Q: The target is YdfQ, a thioredoxin-like protein from Bacillales, and the binder is an antibody Fv.

Target sequence: MKKVHELTTIKMTEEFLQNHALSFLFVSRPDCSVCHAVLPKLRELLDKYPQIHLGHIDASKVEEVAEKFLIFTVPIMLLMIEGKEYIREDRFVRFDQLEEKLDQIYEMYTE

Starting design: VH: QVQLVQSGAEVKKPGASVKVSCKAFGYNFTSHMIHWVRQAPGQGLEWVGWITPKYGKTNYAQKFQGRVTMTRDTSISTAYMELSRLRSDDTAVYYCARFNSGYGAYDIWGQGTMVTVSS VL: DIQMTQSPSSVSASVGDRVTIACRASESIGDVLNWYQQRPGKAPQLLIYAADTLESGVPSRFSGSGSGTDFTLTINSLQPEDFATYYCQQQLGKYATFGGGTKLEIK

Predicted structure:
């Protein structure tokens, strides 16, 4: 199962993006039932992509995440490539469509 | 104590501009977006826009594009909303509100600033 | 743009009554719906977020329900302090939209 890096500060988040060319951010809050349902499915999907590193951010604790990534609700899922946003999904995510997007991008970047 | 304190009531003539201030207390001002919401007398709430205090990014409701400017001064923890080319239907109470991204909601509101536009 | 429609626009009720207020979104917003209470002459206050989650300090006689496009605020056993105007609001993305409001008046 894809390892989850807990990012507990905005500084850790910035360092995570700098240290991993392919970063996937999962932004949630503890009392979000949709977030709890989505995370296991996301971890399973991301196992296909060894070079994608998964970071988790609790939006209730990392208050600046909203300003930095323009987040208005949770969950938010972001594929970041060299610190730039390429994919943004919310609670309406279709995992089959997300997989298709990831397949295309991952192939292009890792080849 | 977390609170937002707004500037006092204003009376303006049509065609003028007004600048309302919103000072934050009791939290890190650059940690939350500030939204602006107005309410005409006897009417409902109407979203005007938001600003990100740390980065200065803004977004405005379409009806206010070109007439509203939101700014901030982080050194005094204060957000501003300026509305230009005022007309009588801009008469309203203007609120600032703190956006909590974890809830997706406005968890702290200023007391409101009455802006009256009359000839 | 996501439009929010509230009904009724006003309701008269007595202390102890049960009141239900409806909010309808023009397209699905999942559970991303908030309720605010505004007492006369006061700023709005957050009552419910995420459709059904009460803000800290909000009495348990308030409840929210719904998902998708249809949402309900219910107040059980009205108290004198509950006579106010209630607004639903969505912030699914970078634009916010309020419902028109429901004024709850004492009968």
């Amino acid at each position: 199962m894809k390892k989850v890096h807990e990012l507990t500060t905005i500084k850790m988040t910035e360092e995570f993006l700098q240290n991993h060319a392919l970063s996937f951010l999962f932004v949630s809050r503890p009392d979000c039932s949709v977030c709890h349902a989505v995370l296991p499915k996301l971890r399973e999907l991301l196992d296909k992509y060894p070079q994608i590193h998964l970071g988790h951010i609790d939006a209730s604790k990392v208050e600046e995440v909203a300003e930095k990534f323009l987040i208005f609700t949770v969950p938010i899922m972001l594929l970041m490539i060299e610190g730039k946003e390429y994919i943004r999904e919310d609670r309406f995510v279709r995992f089959d469509q997300l997989e298709e997007k990831l397949d295309q991008i991952y192939e292009m970047y890792t080849e | 104590q977390v609170q937002l304190v707004q500037s006092g009531a204003e009376v303006k003539k049509p065609g003028a501009s007004v600048k309302v201030s919103c000072k934050a207390f009791g939290y890190n001002f650059t940690s939350h977006m500030i939204h602006w919401v107005r309410q005409a007398p006897g009417q409902g709430l109407e979203w005007v826009g938001w600003i990100t205090p740390k980065y200065g990014k803004t977004n405005y409701a379409q009806k206010f594009q070109g007439r509203v400017t939101m700014t901030r001064d982080t050194s005094i923890s204060t957000a501003y909303m300026e509305l230009s080319r005022l007309r009588s239907d801009d008469t309203a109470v203007y609120y600032c509100a703190r956006f909590n991204s974890g809830y997706g909601a406005y968890d702290i509101w200023g007391q409101g600033t009455m802006v009256t536009v009359s000839s | 743009d996501i439009q929010m429609t509230q009904s009724p626009s006003s309701v008269s009720a007595s202390v102890g009554d049960r009141v239900t207020i409806a909010c309808r979104a023009s397209e699905s917003i999942g559970d991303v719906l908030n309720w605010y209470q505004q007492r006369p002459g006061k700023a709005p206050q957050l009552l419910i977020y995420a459709a059904d989650t009460l803000e800290s300090g909000v009495p348990s006689r308030f409840s929210g329900s719904g998902s998708g496009t249809d949402f309900t605020l219910t107040i059980n056993s009205l108290q004198p302090e509950d006579f106010a105007t209630y607004y639903c609001q969505q912030q699914l993305g970078k634009y916010a939209t309020f419902g028109g409001g429901t004024k709850l008046e004492i009968k």

Where do they meet?

A: The site combines a helical stretch of the target, E63 to K68, with loops carrying R29, L70, F72, T73, R91 and F92. Numbering is sequential along each chain, and only binder residues take a VH or VL label. However plausible, the structures and binding effects here are all computed, not measured.

Q: What does VH S31->A do in CDR-H1?

A: It is predicted to be harmless, and the starting design remains the baseline. Serine only grazes E63, E64 and E67, whereas alanine rests against E63. Hydrogen bonds appear from VH Y55 to E67 and from VH S101 to A59, without a net benefit.

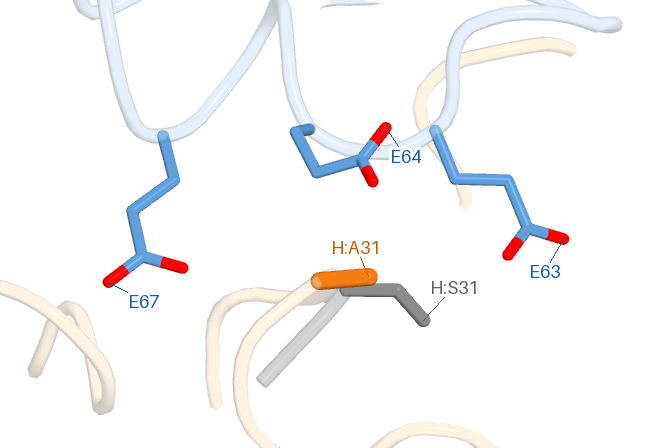
VH S31->A beside E63, E64 and E67, with the old side chain gray, the new one orange and target residues blue. These views use one predicted model apiece and draw its polar contacts as dashes; some don't hold up in repeat predictions, and the text doesn't count them.

Q: How about VH F99->L in CDR-H3 with VL V32->H in CDR-L1?

A: The pair ranks far lower. In the baseline, VH F99 lies against F72, and VL V32 against T73 and R91. The variant has no reliable modelled pose, and this step cannot separate the two mutations.

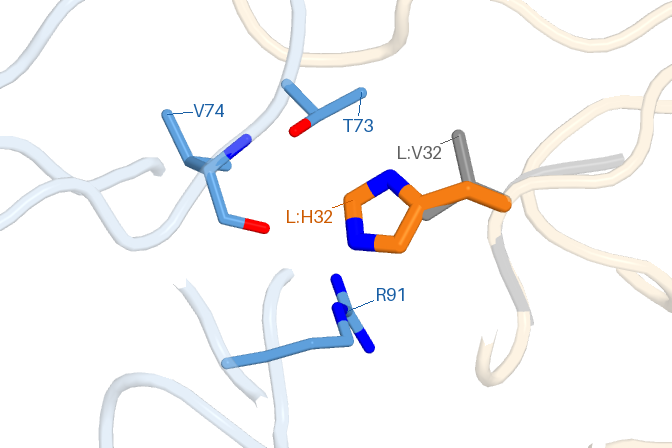
VL V32->H with target T73, V74 and R91.

Q: And VH T52->R in CDR-H2?

A: The predicted effect is strongly negative. Threonine contacts E67, so a positive charge might seem suitable, but no dependable complex emerges. Arginine may be too long for the space.

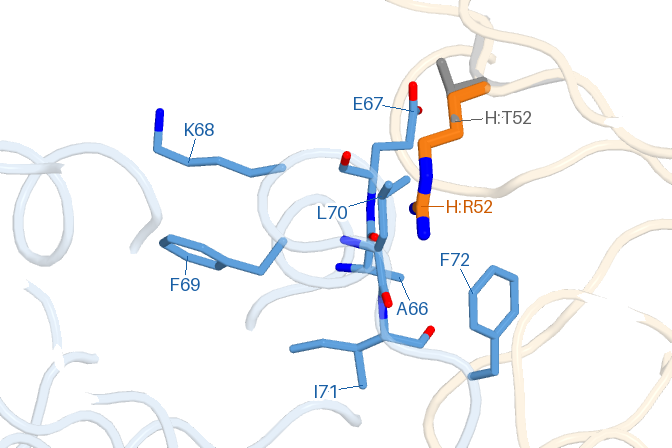
VH T52->R laid onto the baseline pose, near target A66 to F72.

Q: What about VH T52->Y together with VH P53->R?

A: This variant is predicted to bind much more weakly. The original threonine meets E67 and the proline skims it, while their replacements cannot be placed with confidence. Added bulk or the loss of proline's hold on the loop shape could be responsible.

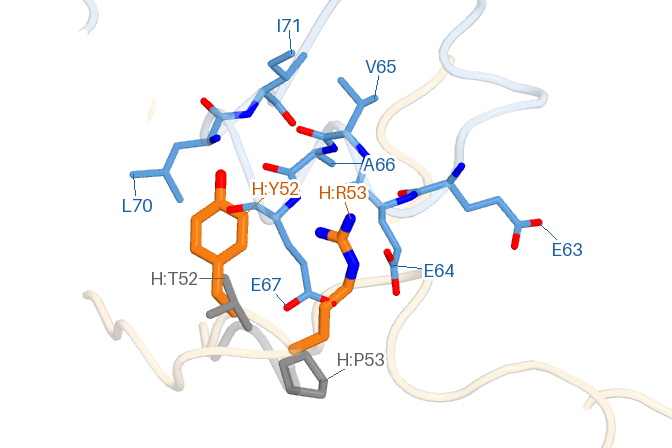
VH T52->Y and VH P53->R laid onto the baseline pose, near target E63, E67 and L70.

Q: What happens with VH G104->W and VL D31->Y?

A: Together they are predicted to be very harmful. The CDR-H3 glycine sits at the edge of F72, and the CDR-L1 aspartate forms a salt bridge with R91. The new pose is uncertain, but tryptophan may crowd the interface, and tyrosine cannot supply the charge.

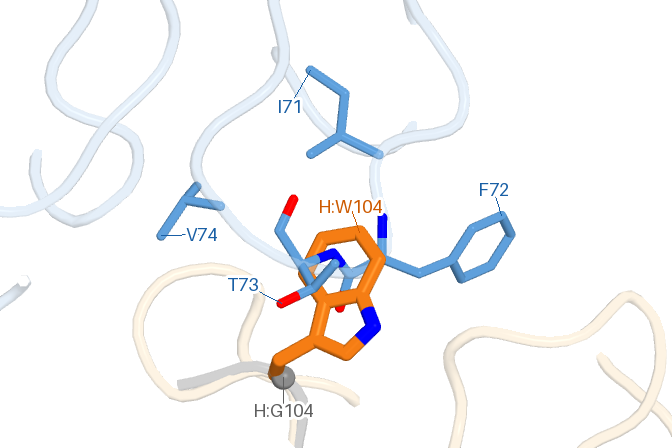
VH G104->W laid onto the baseline pose, beside target I71 to V74.

Q: How does VH F99->Y fare with VL G93->P in CDR-L3?

A: It ranks far below the baseline. VH F99 presses on F72, which VL G93 only brushes, and the variant gives no trustworthy pose. A buried hydroxyl or a constrained CDR-L3 backbone might explain it.

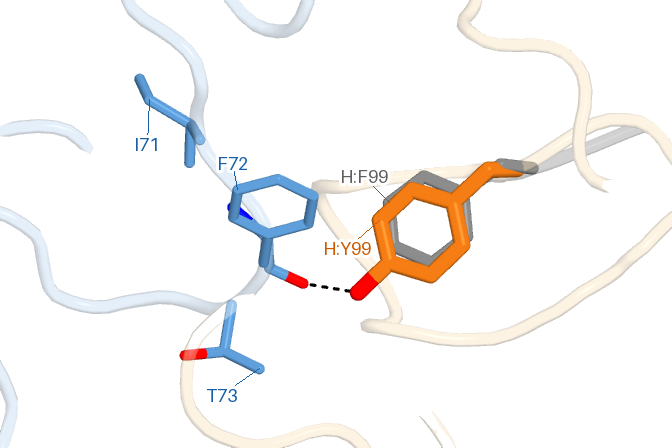
VH F99->Y with target I71, F72 and T73.

Q: What does VH T52->K do?

A: Predicted binding is much weaker. Lysine could in principle pair with E67, which threonine touches, yet the complex cannot be modelled confidently. All three larger replacements fare badly, two of them alone, suggesting that size matters more here than charge.

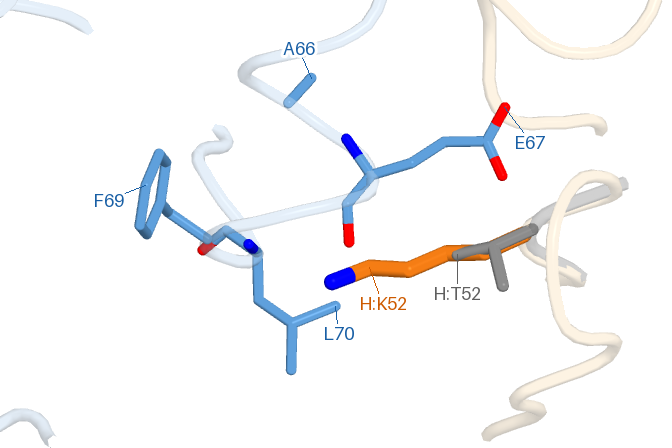
VH T52->K laid onto the baseline pose, near target A66, E67, F69 and L70.

Q: And VL K94->P in CDR-L3?

A: It ranks higher and becomes the baseline. Both residues lie against F72, so the contacts alone do not explain the gain. Proline may offer that ring a compact surface without a flexible, positively charged tail.

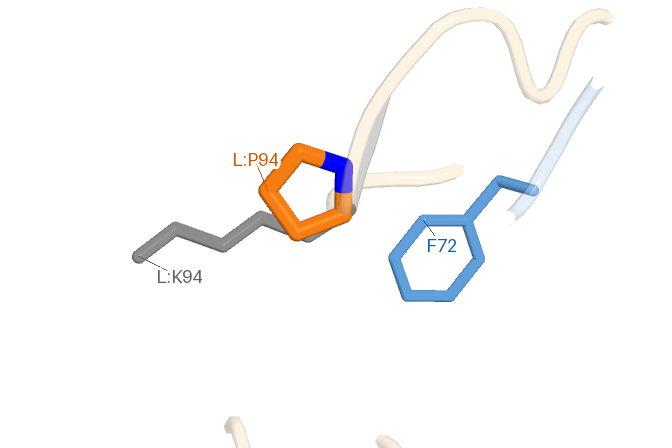
VL K94->P beside target F72.

Q: What about VH M33->F in CDR-H1 with VH G102->L in CDR-H3?

A: The pair is predicted to bind more tightly, and both are carried forward. Phenylalanine keeps methionine's contacts with A66, E67, L70 and F72. Leucine settles against R29, A59 and S60, which glycine hardly reaches, and makes a backbone hydrogen bond to R29.

Nearby, VH S101 gains a backbone hydrogen bond with T73, and VH Y103 meets R29 and bonds to target D31, although VH H32 loses contact with E63. Fuller packing probably helps, but neither mutation can be credited alone.

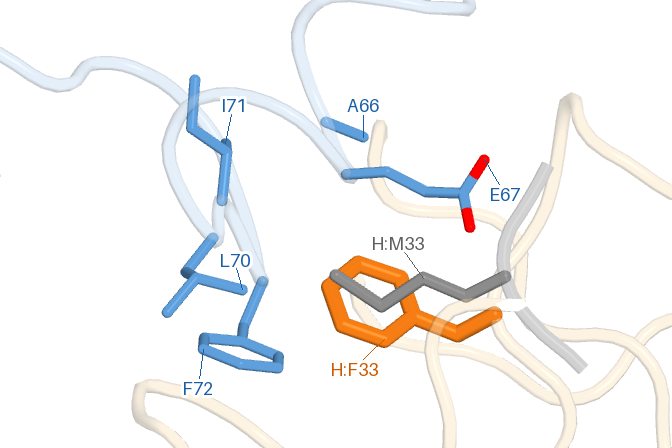
VH M33->F among target A66, E67, L70, I71 and F72.

Q: How does VL Q91->M in CDR-L3 compare?

A: Its predicted effect is strongly negative. Methionine touches F72 as glutamine does, but VH S101 loses its bond with T73, and VH L102 and VH Y103 no longer nestle against R29. The polar glutamine may help support the neighbouring CDR-H3.

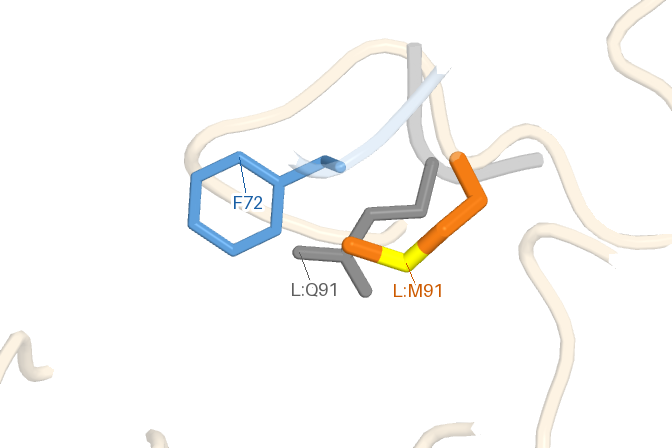
VL Q91->M beside target F72.

Q: And VL P94->G?

A: This step ranks far lower. Proline's contact with F72 nearly vanishes, along with the VH S101 bond to T73 and the VH Y103 contacts with target R29 and D31. The position appears to need a side chain against the ring.

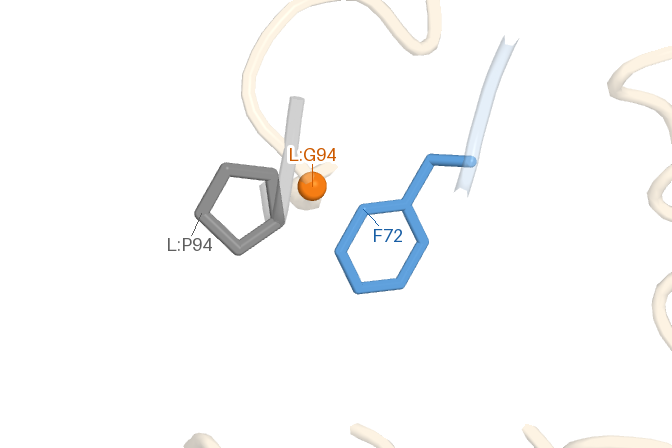
VL P94->G beside target F72.

Q: What happens with VH S31->K?

A: It is predicted to be very harmful. Unlike the lightly touching serine, lysine lies along E63 and E64 and makes a backbone hydrogen bond to E67. However, VH S101 loses its T73 bond, and VH Y103 lets go of target R29 and D31. Engaging the acidic helix this way may pull CDR-H3 out of position.

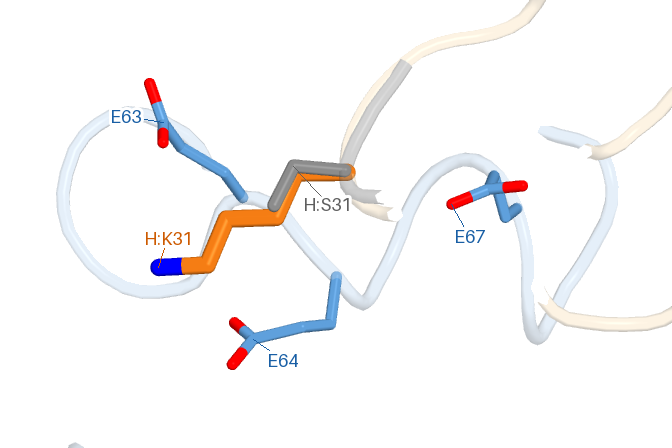
VH S31->K with target E63, E64 and E67.

Q: What does VL P94->E do?

A: The predicted effect is neutral, so proline stays. Glutamate also reaches F72, which suggests that proline's rigidity is not essential. Taken with lysine and glycine, it points to a preference for F72 contact without a positive charge.

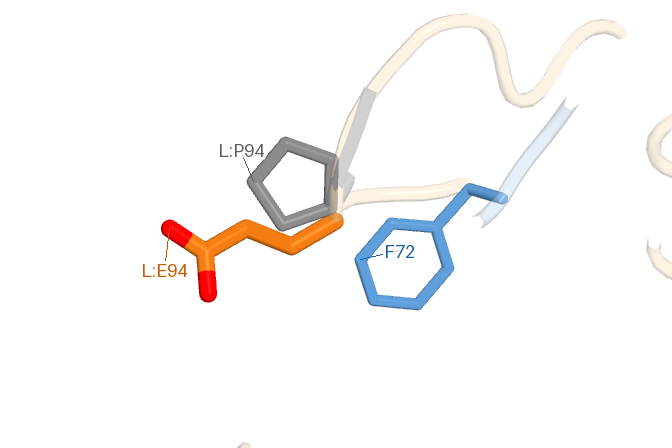
VL P94->E beside target F72.

Q: How about VH F33->N with VH Y103->H?

A: Much weaker binding is predicted. In the baseline, phenylalanine spans A66, E67, L70 and F72, while tyrosine leans on R29 and bonds to target D31. The variant's pose is unreliable, though the smaller polar replacements plausibly give up packing at either site.

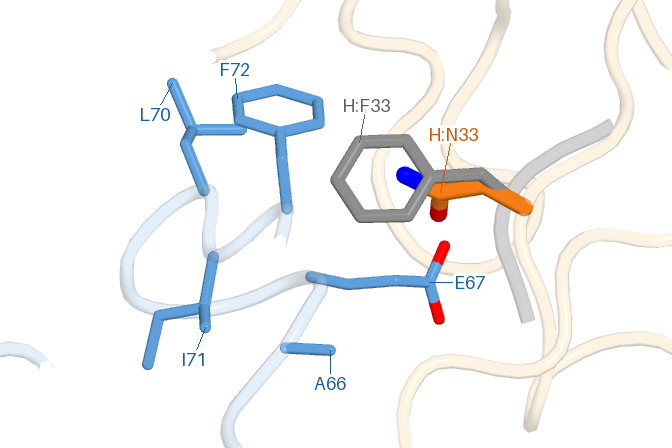
VH F33->N laid onto the baseline pose, near target A66, E67, L70 and F72.

Q: And VH F99->L by itself?

A: It is predicted to be helpful and joins the baseline. Leucine keeps the F72 contact, and backbone-mediated hydrogen bonds appear from VH S31 to E67, VH S101 to I71 and VH L102 to T73. A smaller hydrophobic residue may let the loops sit closer. This casts suspicion on VL V32->H in the earlier pair, although the baseline has changed too.

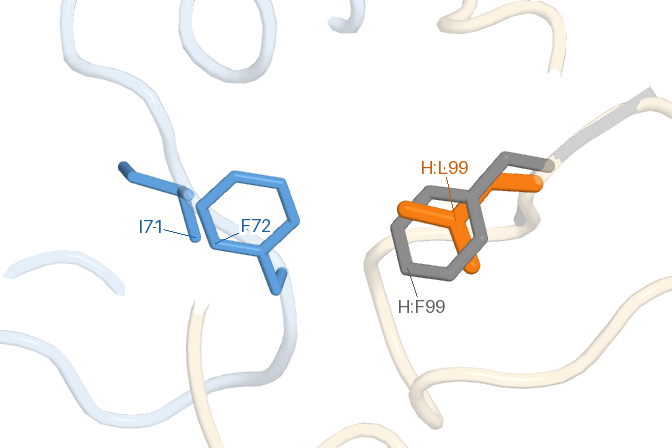
VH F99->L with target I71 and F72.

Q: What about VH G104->T?

A: It ranks far lower. Glycine now shares a backbone-to-backbone hydrogen bond with F72. Threonine also bonds to that backbone and adds packing, but VH S101 loses its I71 bond, and VH L102 its packing against R29 and A59. A side chain here seems to displace the rest of the loop.

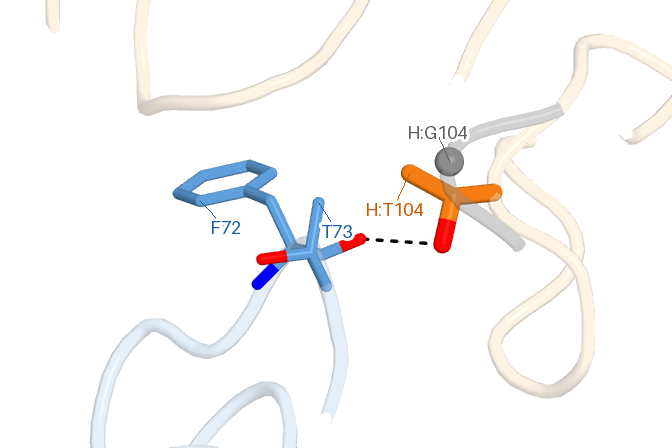
VH G104->T with target F72 and T73.

Q: How does VL V32->L fare?

A: The predicted effect is negative. Leucine touches T73 and R91 just as valine does, but the bonds from VH S31 to E67 and VH L102 to T73 disappear. The extra length may nudge the target away from VH.

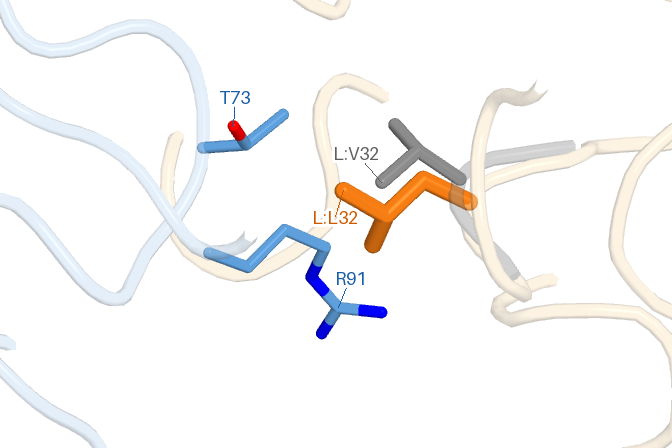
VL V32->L with target T73 and R91.

Q: And VH L102->Y?

A: The variant is predicted to bind much more weakly. Tyrosine retains leucine's contacts with R29, A59 and S60 and adds P30, but loses the T73 bond. VH Y103 also parts from target R29 and D31, and VH S31 loses its E67 bond. The ring may be too large to let its neighbours settle.

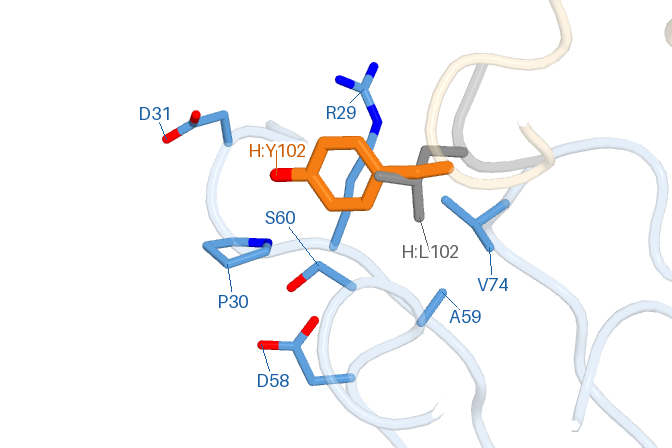
VH L102->Y among target R29, P30, D31, A59 and S60.

Q: Which design ranks highest overall?

A: The one carrying VH M33->F, VH F99->L, VH G102->L and VL K94->P. It ranks far above the start, and its interface is modelled with confidence.

Its sequence: VH: QVQLVQSGAEVKKPGASVKVSCKAFGYNFTSHFIHWVRQAPGQGLEWVGWITPKYGKTNYAQKFQGRVTMTRDTSISTAYMELSRLRSDDTAVYYCARLNSLYGAYDIWGQGTMVTVSS VL: DIQMTQSPSSVSASVGDRVTIACRASESIGDVLNWYQQRPGKAPQLLIYAADTLESGVPSRFSGSGSGTDFTLTINSLQPEDFATYYCQQQLGPYATFGGGTKLEIK

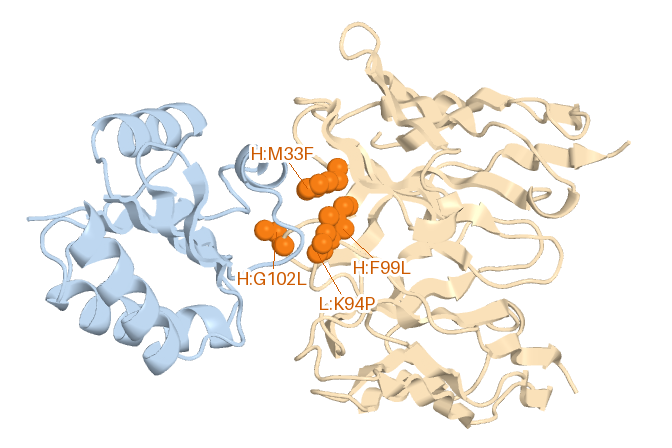
The whole final complex, with the target pale blue, the binder pale orange and the side chains that differ from the start as orange spheres.

Q: What does this target want from a binder?

A: The predictions favor a snug, mostly hydrophobic enclosure for F72, built from VH F33, VH W50, VH L99 and VL P94, with polar VL Q91 retained. Glutamate serves about as well at VL 94, while lysine and glycine do not.

In CDR-H3, they favor a medium hydrophobic residue at VH 102 against R29, A59 and S60, tyrosine at VH 103 reaching target D31, and glycine at VH 104. Compact VH T52 suits E67, and compact VL V32 suits T73 and R91. The preferred model also keeps the VL D31 salt bridge with R91 and VL L92 against F92, though neither is varied alone.

They disfavor extra bulk at VH 52, VH 104 and VL 32, tyrosine at VH 102, and long positive side chains at VH 31 or VH 52, despite the acidic helix nearby. In these models, a new local contact does not pay when CDR-H3 loses its hold on the target.